# Substitutions in an antibody Fv against a Luteibacter CdiI protein

The target was the CdiI immunity protein domain-containing protein from Luteibacter.

Target sequence: MNEQLVRALIDVCVFLEYSGDDVIEPDAAVKAFEDLAATLQSAEPSVQRELRSEISRQASSFGPGTSSFVEHLADHIGLHGAE

Starting Fv, with each chain numbered sequentially: VH: EVQLVQSGPELKKPGASVKVSCKASGYTFTKRALNWVRQAPGQGLEWMGWIDLETGKPTYADDFKGRFVFSLDTSVSTAYLQISSLKAEDTAVYYCERYILTSNWGQGTLVTVSS VL: DIQVTQSPSSLSASVGDRVTITCITSTDILFGLNWYQQKPGKVPKLLISGASRLQPGVPSRFSGSGSGTDFTLTISSLQPEDVATYYCLQERGDTATFGQGTKVEIK

Structure prediction before any mutation:
């Protein structure tokens, strides 16, 4: 799994979660996240498990507050491979 | 726009206490982390720790465990740094800072501790 | 806490010079390193997040690179307004550490 592609995905998810209403309308942010999640859920189960693993690996590289969001991001997306 | 406005400068004697405030405006206060950073005169930046704005739980860097207390009053969108038993080496500018998407710094609060 | 060694502590260069500042961490932090600029009398300003992500409004002459333990801030062509002290900030989970700073001056 390409590290930079996963980081870009995480960065977009962080943007959608934490943007203020003056940056992105809340319902639009929810829609974008749901569409992103649906696309990722259509990937092969093995790809989803690899993605979950890499998201978890990168979570600690984010600072206070954000690292917790990233740590649980794969669950928010609904990826395969939750214990 | 997000703004962090800190309380004014403080002049204190050794052994006293001080409470620095950091008031946020421009968005929902409780969704993000707030960091505290110290800079002694002519010295570098020191990360002191952070407070979780949703839970009120503080985390301190090792050198700041003890006399330093972070707290919140969410009803007025304000974070606080309290320093007890002030020492001369506590003389510094104290910043609050928020970073998730962009970095926003308060203007700094100079605390001077002198006899 | 993770140790951070920033070098050099100061440098003097001419306008147009390429400037390189380095931070080395005691343990692998992947990309959890940010770069700040502080001009005299001013609050610090974030330039680079996550090792290489240039912040909005920051001139493209600034770039960051590295991962793991060895990180670099580069100013491709130093300008007079770049006179400042630069700090790296290492982040890992719930903790962070600033480097000692690098004072950049024009010769």
């Amino acid at each position: 799994m390409n590290e930079q592609l996963v980081r870009a995905l995480i960065d977009v998810c962080v943007f959608l979660e934490y943007s203020g209403d003056d940056v992105i309308e809340p319902d639009a942010a929810v829609k974008a996240f749901e569409d992103l999640a649906a696309t990722l859920q259509s990937a092969e189960p093995s790809v989803q498990r690899e993605l979950r693993s890499e998201i978890s690996r990168q979570a600690s590289s984010f600072g206070p507050g954000t690292s917790s969001f990233v740590e649980h991001l794969a669950d928010h997306i609904g990826l395969h491979g939750a214990e | 726009e997000v703004q962090l406005v800190q309380s004014g400068p403080e002049l204190k004697k050794p052994g006293a206490s001080v409470k620095v405030s950091c008031k946020a405006s421009g968005y929902t206060f409780t969704k993000r982390a707030l960091n505290w950073v110290r800079q002694a005169p002519g010295q570098g930046l020191e990360w002191m720790g952070w407070i979780d704005l949703e839970t009120g739980k503080p985390t301190y860097a090792d050198d700041f465990k003890g006399r330093f207390v972070f707290s919140l009053d969410t009803s007025v969108s304000t974070a606080y740094l309290q320093i007890s038993s002030l020492k001369a080496e506590d003389t510094a500018v104290y910043y609050c800072e928020r970073y998730i998407l962009t970095s926003n710094w308060g203007q700094g609060t100079l605390v001077t501790v002198s006899s | 806490d993770i140790q951070v060694t920033q070098s050099p502590s100061s440098l003097s260069a001419s306008v147009g010079d390429r400037v390189t500042i380095t931070c080395i961490t005691s343990t692998d932090i992947l990309f959890g390193l940010n770069w700040y600029q502080q001009k005299p009398g001013k609050v610090p300003k974030l330039l680079i997040s996550g090792a290489s992500r240039l912040q909005p409004g920051v001139p493209s002459r600034f770039s960051g690179s590295g991962s793991g333990t060895d990180f670099t801030l580069t100013i491709s062509s130093l300008q007079p307004e770049d006179v400042a002290t630069y700090y790296c900030l290492q982040e890992r989970g719930d903790t962070a550490t600033f480097g000692q700073g690098t004072k950049v001056e024009i010769k």

Every structure and binding effect described here was predicted by computation rather than measured.

## 1. Light Arg53 to Glu

Upon substitution of light Arg53 to Glu, the complex was predicted to form far less readily. In CDR-L2, Arg53 had made a salt bridge with target Asp11, whereas the variant had no reliable placement. Setting one carboxylate against another probably turned attraction into repulsion. The starting Fv remained the template.

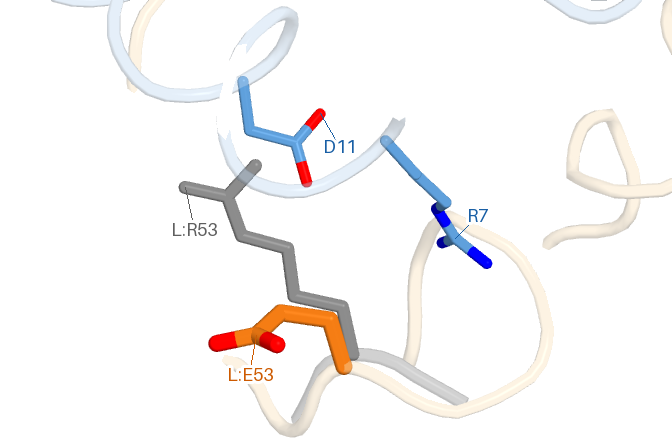
Light Arg53 (gray) to Glu (orange), laid onto the earlier pose, with target Arg7 and Asp11 in blue. The close-ups each come from a single predicted structure, whose polar contacts are dashed; the description keeps to bonds found in a majority of the models.

## 2. Light Leu30 to Tyr

For light Leu30 to Tyr, tighter binding was computed. The CDR-L1 leucine had rested against target Arg57 and Ser61. Tyrosine lay against target Arg57 and Gln58 and hydrogen-bonded to Glu3 and Arg57, suggesting that a ring with a hydroxyl suited this polar, helical surface. Heavy Lys31 also gained contact with target Tyr18. This variant became the template.

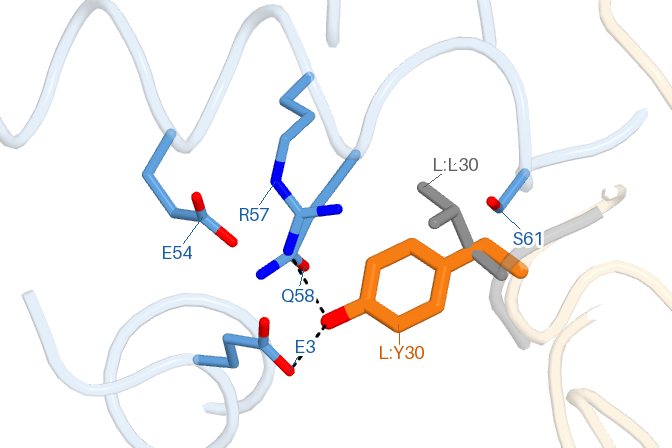
Light Leu30 to Tyr, with target Glu3, Glu54, Arg57, Gln58 and Ser61.

## 3. Heavy Arg32 to Leu

Against the template, heavy Arg32 to Leu likely tied on predicted binding. The CDR-H1 arginine had touched target Tyr18 and hydrogen-bonded to its backbone, while leucine held no persistent contact. Those interactions apparently added little net benefit. The template kept its arginine.

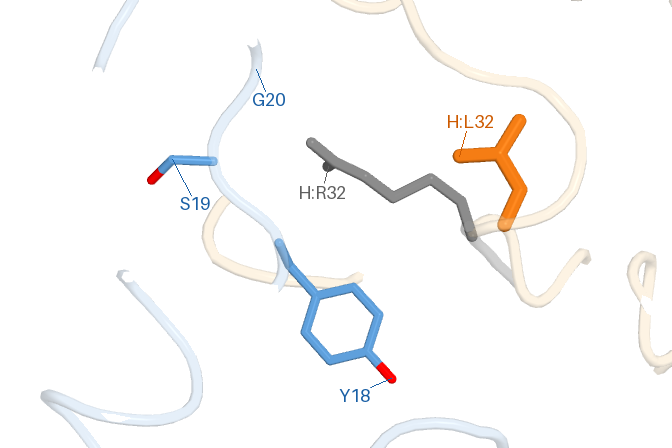
Heavy Arg32 to Leu, with target Tyr18, Ser19 and Gly20.

## 4. Heavy Tyr99 to Gln, light Arg53 to Asn

Heavy Tyr99 to Gln with light Arg53 to Asn rendered the modelled Fv far less potent at binding. Heavy Tyr99, in CDR-H3, had only grazed target Pro64. Light Arg53 had bridged to target Asp11 while lying against the similarly charged Arg7. No dependable complex emerged, and the pair was dropped. Losing the salt bridge would fit variant 1, although the heavy substitution could have contributed.

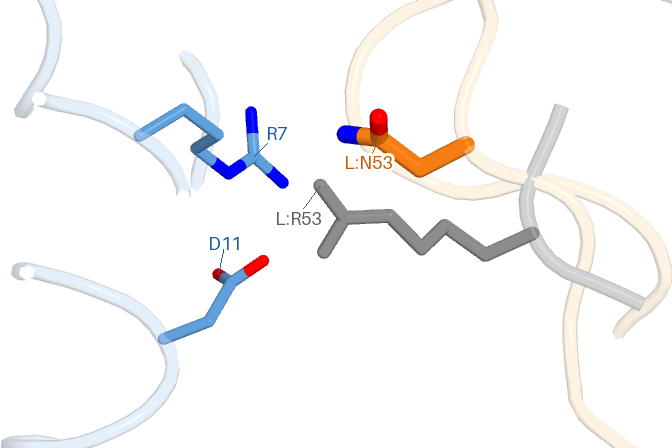
Light Arg53 to Asn, with target Arg7 and Asp11.

## 5. Heavy Leu101 to Asn, light Tyr30 to Leu

Predicted binding strength for heavy Leu101 to Asn with light Tyr30 to Leu seemed far lower than for the template. Heavy Leu101, in CDR-H3, had nestled against target Val14, Phe15 and Tyr18, and the light reversion removed the hydroxyl gained in variant 2. The variant could not be placed with confidence and was discarded. Since it differed from the starting Fv only at heavy 101, a polar amide on that hydrophobic patch was the likelier cause.

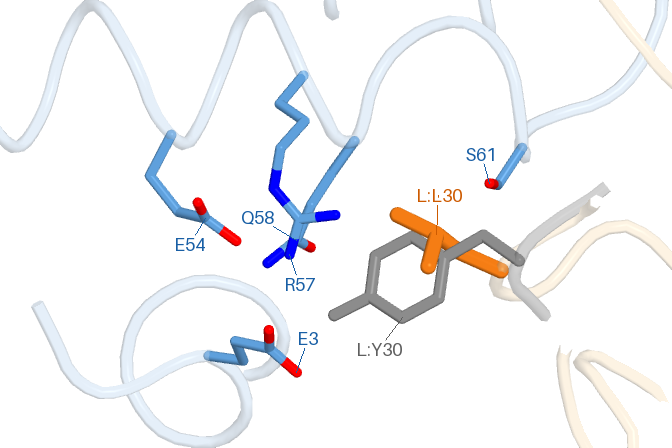
Light Tyr30 to Leu, laid onto the earlier pose, with target Glu3, Glu54, Arg57 and Gln58.

## 6. Heavy Ile100 to Val, light Gly32 to Ser

With heavy Ile100 to Val and light Gly32 to Ser in place, computed binding was much weaker than for the template. Heavy Ile100, in CDR-H3, had contacted target Tyr18, and light Gly32, in CDR-L1, had brushed target Ser61. These modest changes left no convincing binding mode and were not kept. Valine may have loosened the packing, or serine may have crowded its loop.

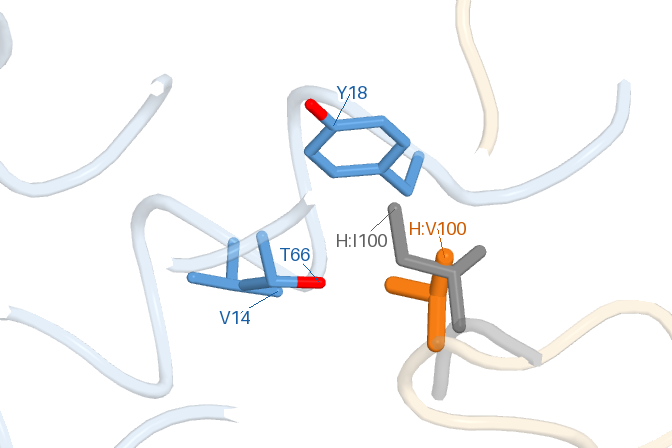
Heavy Ile100 to Val, with target Val14, Tyr18 and Thr66.

## 7. Light Ile29 to Tyr, light Phe31 to Leu

Upon substitution of light Ile29 to Tyr and Phe31 to Leu, the modelled complex formed far less readily. In CDR-L1, the Ile29 backbone had hydrogen-bonded to target Ser61, while Phe31 had sat among target Arg7, Gln58, Ser61 and Phe62. The variant's position was uncertain, perhaps because leucine could not fill the ring's place or tyrosine distorted the loop. The template stood.

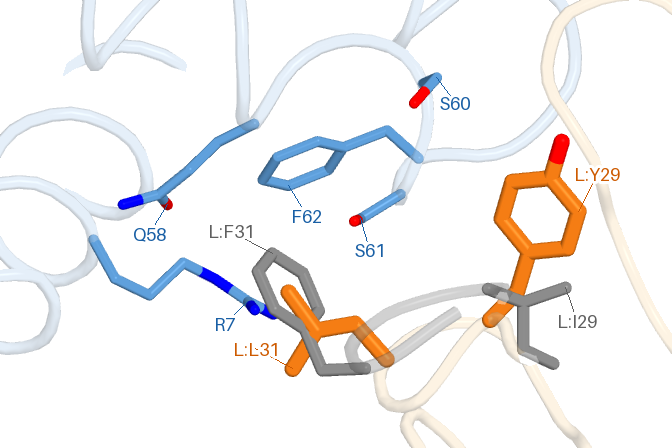
Light Ile29 to Tyr and Phe31 to Leu, with target Arg7, Gln58, Ser61 and Phe62.

## 8. Heavy Leu101 to Gln, light Gly32 to Leu

For heavy Leu101 to Gln with light Gly32 to Leu, much weaker binding was computed. No trustworthy arrangement resulted, and neither substitution was retained. Glutamine plausibly suited target Val14 and Phe15 poorly, as inferred for asparagine, but added bulk near target Ser61 offered another explanation.

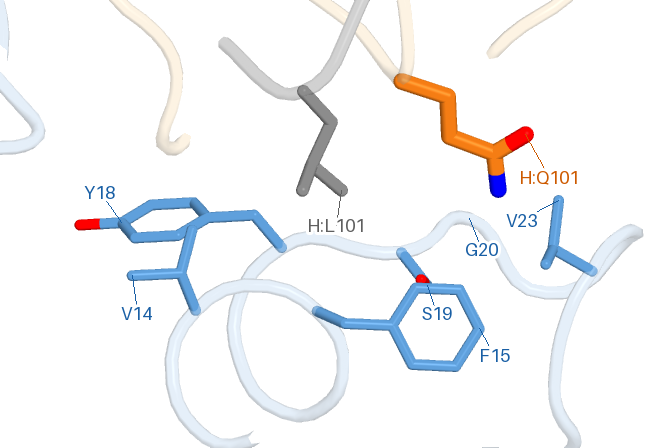
Heavy Leu101 to Gln, laid onto the earlier pose, with target Val14, Phe15, Tyr18 and Ser19.

## 9. Light Gly50 to Asp

Against the template, light Gly50 to Asp likely lost on predicted binding. This CDR-L2 position exchanged its backbone hydrogen bond to target Arg7 for packing and a salt bridge with the same residue. Light Tyr30 and Arg92 gained contact with target Ser61 and Ser60, respectively, but heavy Leu101 lost target Val14 and Tyr18. The new charge pair apparently did not repay those losses, so the template was unchanged.

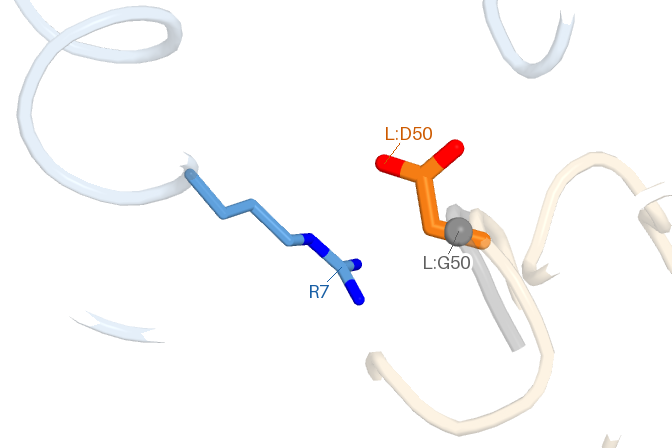
Light Gly50 to Asp, with target Arg7.

## 10. Light Gly50 to Tyr

Light Gly50 to Tyr was predicted to render the Fv far less potent at binding. Glycine had brought its backbone within hydrogen-bonding reach of target Arg7, and a large, rigid ring may not have fitted there. The variant lacked a credible docked position and was set aside.

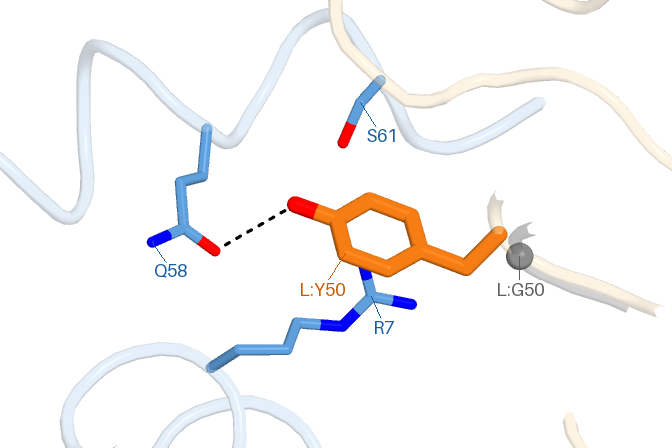
Light Gly50 to Tyr, with target Arg7, Gln58 and Ser61.

## 11. Light Glu91 to Gln, light Arg92 to Ser

Computed binding strength for light Glu91 to Gln with Arg92 to Ser seemed higher than for the template. In CDR-L3, glutamine kept the contact with target Gly63 and added a hydrogen bond to the target Ser61 backbone. Light 92 only skimmed target Ser60, before and after.

Light Tyr30 gained a hydrogen bond to target Glu54, as did the light Phe31 backbone to target Ser61. Heavy Leu101 traded target Tyr18 for Asp11, and light Arg53 was no longer close to the charge of target Arg7. An amide can donate a hydrogen bond where a carboxylate cannot, which may have helped, but neither substitution was tested alone. Both entered the template.

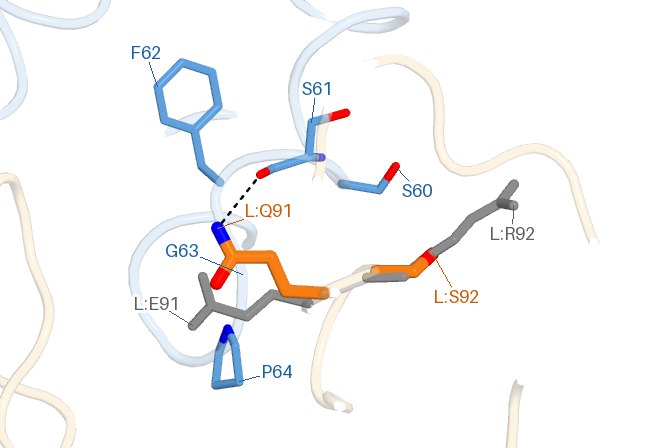
Light Glu91 to Gln and Arg92 to Ser, with target Ser60 through Pro64.

## 12. Light Gly50 to Leu, light Thr95 to Ser

With light Gly50 to Leu and Thr95 to Ser in place, predicted binding was stronger than for the template. Leucine preserved the backbone hydrogen bond to target Arg7 and added packing against Arg7 and Phe62. Light 95, in CDR-L3, stayed in marginal contact with target Pro64, and heavy Leu101 returned from target Asp11 to Tyr18. A medium-sized nonpolar side chain perhaps fitted where aspartate and tyrosine had not, though the serine's share was unknown. Both were carried forward.

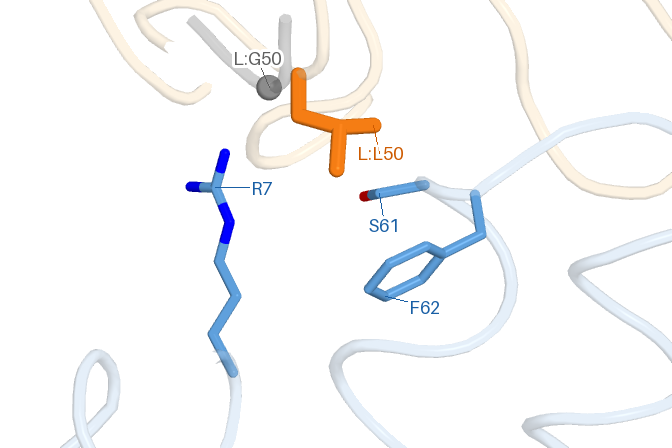
Light Gly50 to Leu, with target Arg7, Ser61 and Phe62.

## 13. Heavy Leu101 to Met, light Gly32 to Tyr

Upon substitution of heavy Leu101 to Met and light Gly32 to Tyr, the complex was expected to form far less readily. The leucine had leaned on target Val14 and Tyr18, with the glycine just reaching target Ser61. The variant gave no well-defined complex and was dropped. Because methionine is still hydrophobic, crowding by tyrosine seemed plausible, but leucine's branched shape may also have mattered.

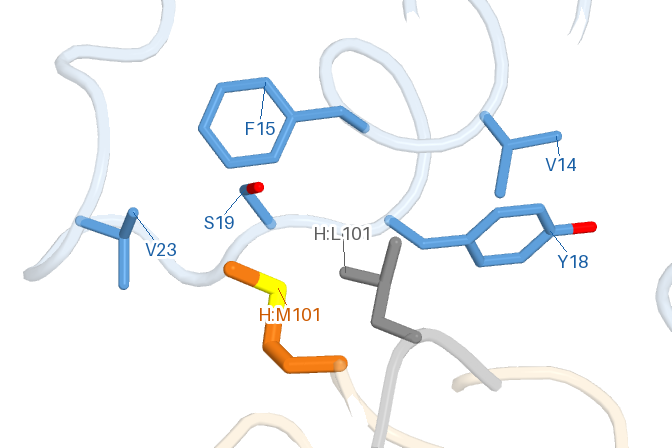
Heavy Leu101 to Met, laid onto the earlier pose, with target Val14, Phe15 and Tyr18.

## 14. Light Ser92 to Tyr, light Gly93 to Ser

For light Ser92 to Tyr with Gly93 to Ser, essentially unaltered binding was computed. Tyrosine made fuller contact with target Ser60, and light Gln91 reached target Phe62. The backbone of light 93 kept its hydrogen bonds to target Ser60 and Ser67, suggesting that this part of CDR-L3 relied mostly on its main chain. Neither substitution was adopted.

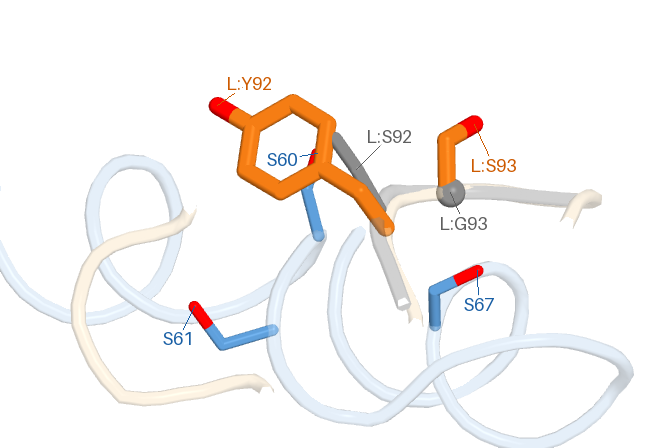
Light Ser92 to Tyr and Gly93 to Ser, with target Ser60, Ser61 and Ser67.

## 15. Heavy Trp50 to Thr, light Gly32 to His

Against the template, heavy Trp50 to Thr with light Gly32 to His likely lost heavily on predicted binding. The CDR-H2 tryptophan had covered target Pro64 and Gly65, a loop surface that threonine was probably too small to span. Histidine also put bulk near target Ser61, so the cause was ambiguous. No reliable geometry was found, and the template was kept.

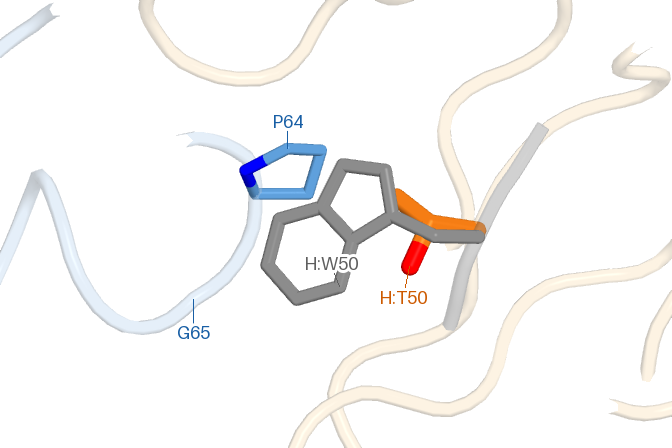
Heavy Trp50 to Thr, laid onto the earlier pose, with target Pro64 and Gly65.

## 16. Heavy Ala33 to Trp, light Phe31 to Trp

Heavy Ala33 to Trp with light Phe31 to Trp rendered the modelled Fv less potent at binding. In CDR-H1, alanine had scarcely met target Pro64 and Gly65, whereas tryptophan contacted target Tyr18, Gly65 and Thr66 and hydrogen-bonded to the Pro64 backbone. Light Trp31 kept its backbone bond and its contacts with target Arg7 and Gln58, but exchanged packing against target Ser61 and Phe62 for Glu3. That loss may have outweighed the gains, although either ring could have been responsible. Neither was kept.

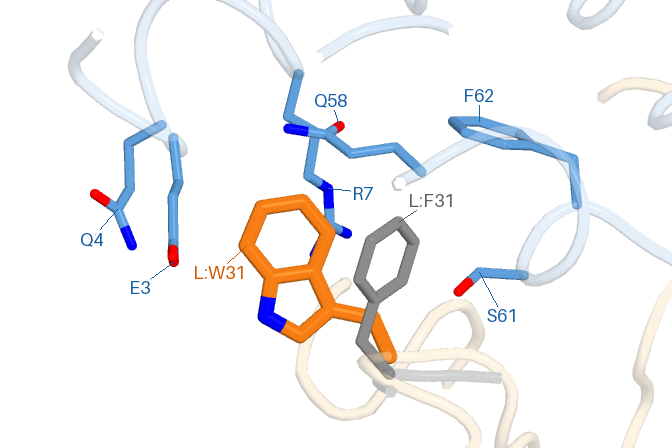
Light Phe31 to Trp, with target Glu3, Arg7, Gln58, Ser61 and Phe62.

## The resulting design and the target's preferences

Variant 12 was the best overall, carrying light Leu30 to Tyr, Gly50 to Leu, Glu91 to Gln, Arg92 to Ser and Thr95 to Ser. Its predicted binding was far better than that of the starting Fv, and its interface was modelled with confidence.

Final sequence: VH: EVQLVQSGPELKKPGASVKVSCKASGYTFTKRALNWVRQAPGQGLEWMGWIDLETGKPTYADDFKGRFVFSLDTSVSTAYLQISSLKAEDTAVYYCERYILTSNWGQGTLVTVSS VL: DIQVTQSPSSLSASVGDRVTITCITSTDIYFGLNWYQQKPGKVPKLLISLASRLQPGVPSRFSGSGSGTDFTLTISSLQPEDVATYYCLQQSGDSATFGQGTKVEIK

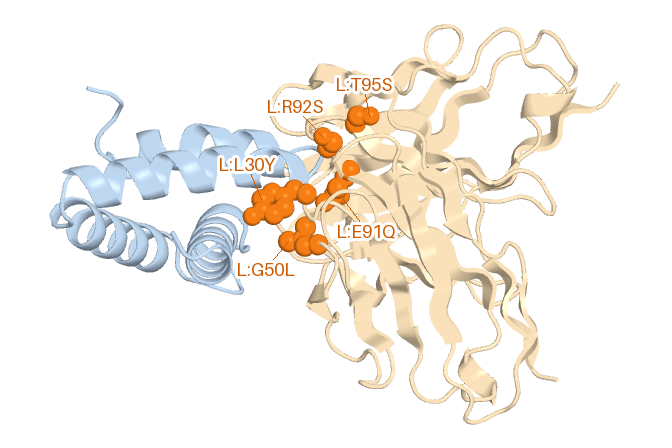
The whole final complex, with the target pale blue, the binder pale orange and side chains that differ from the start as orange spheres.

On the light chain, the predictions favored Tyr30 for hydrogen bonds to target Glu3, Glu54 and Arg57, and a positive Arg53 opposite target Asp11, despite the nearby Arg7. Paired substitutions also pointed to aromatic Phe31 and aliphatic Leu50 against target Arg7 and Phe62, and to a neutral Gln91 amide beside the target Ser61 and Phe62 backbone. Light 29 and 93 supplied main-chain hydrogen bonds.

On the heavy chain, they favored hydrophobic Leu101 against target Val14 and Tyr18 and, less certainly, Ile100 beside target Tyr18 and a broad Trp50 ring over target Pro64 and Gly65. Heavy 32 and light 92 and 93 tolerated the changes tried.

The predictions argued against an acid at light 53, aspartate or tyrosine at light 50, and polar amides at heavy 101. Every replacement of light Gly32 also fared far worse, though always alongside another substitution, so glycine remained the safer choice.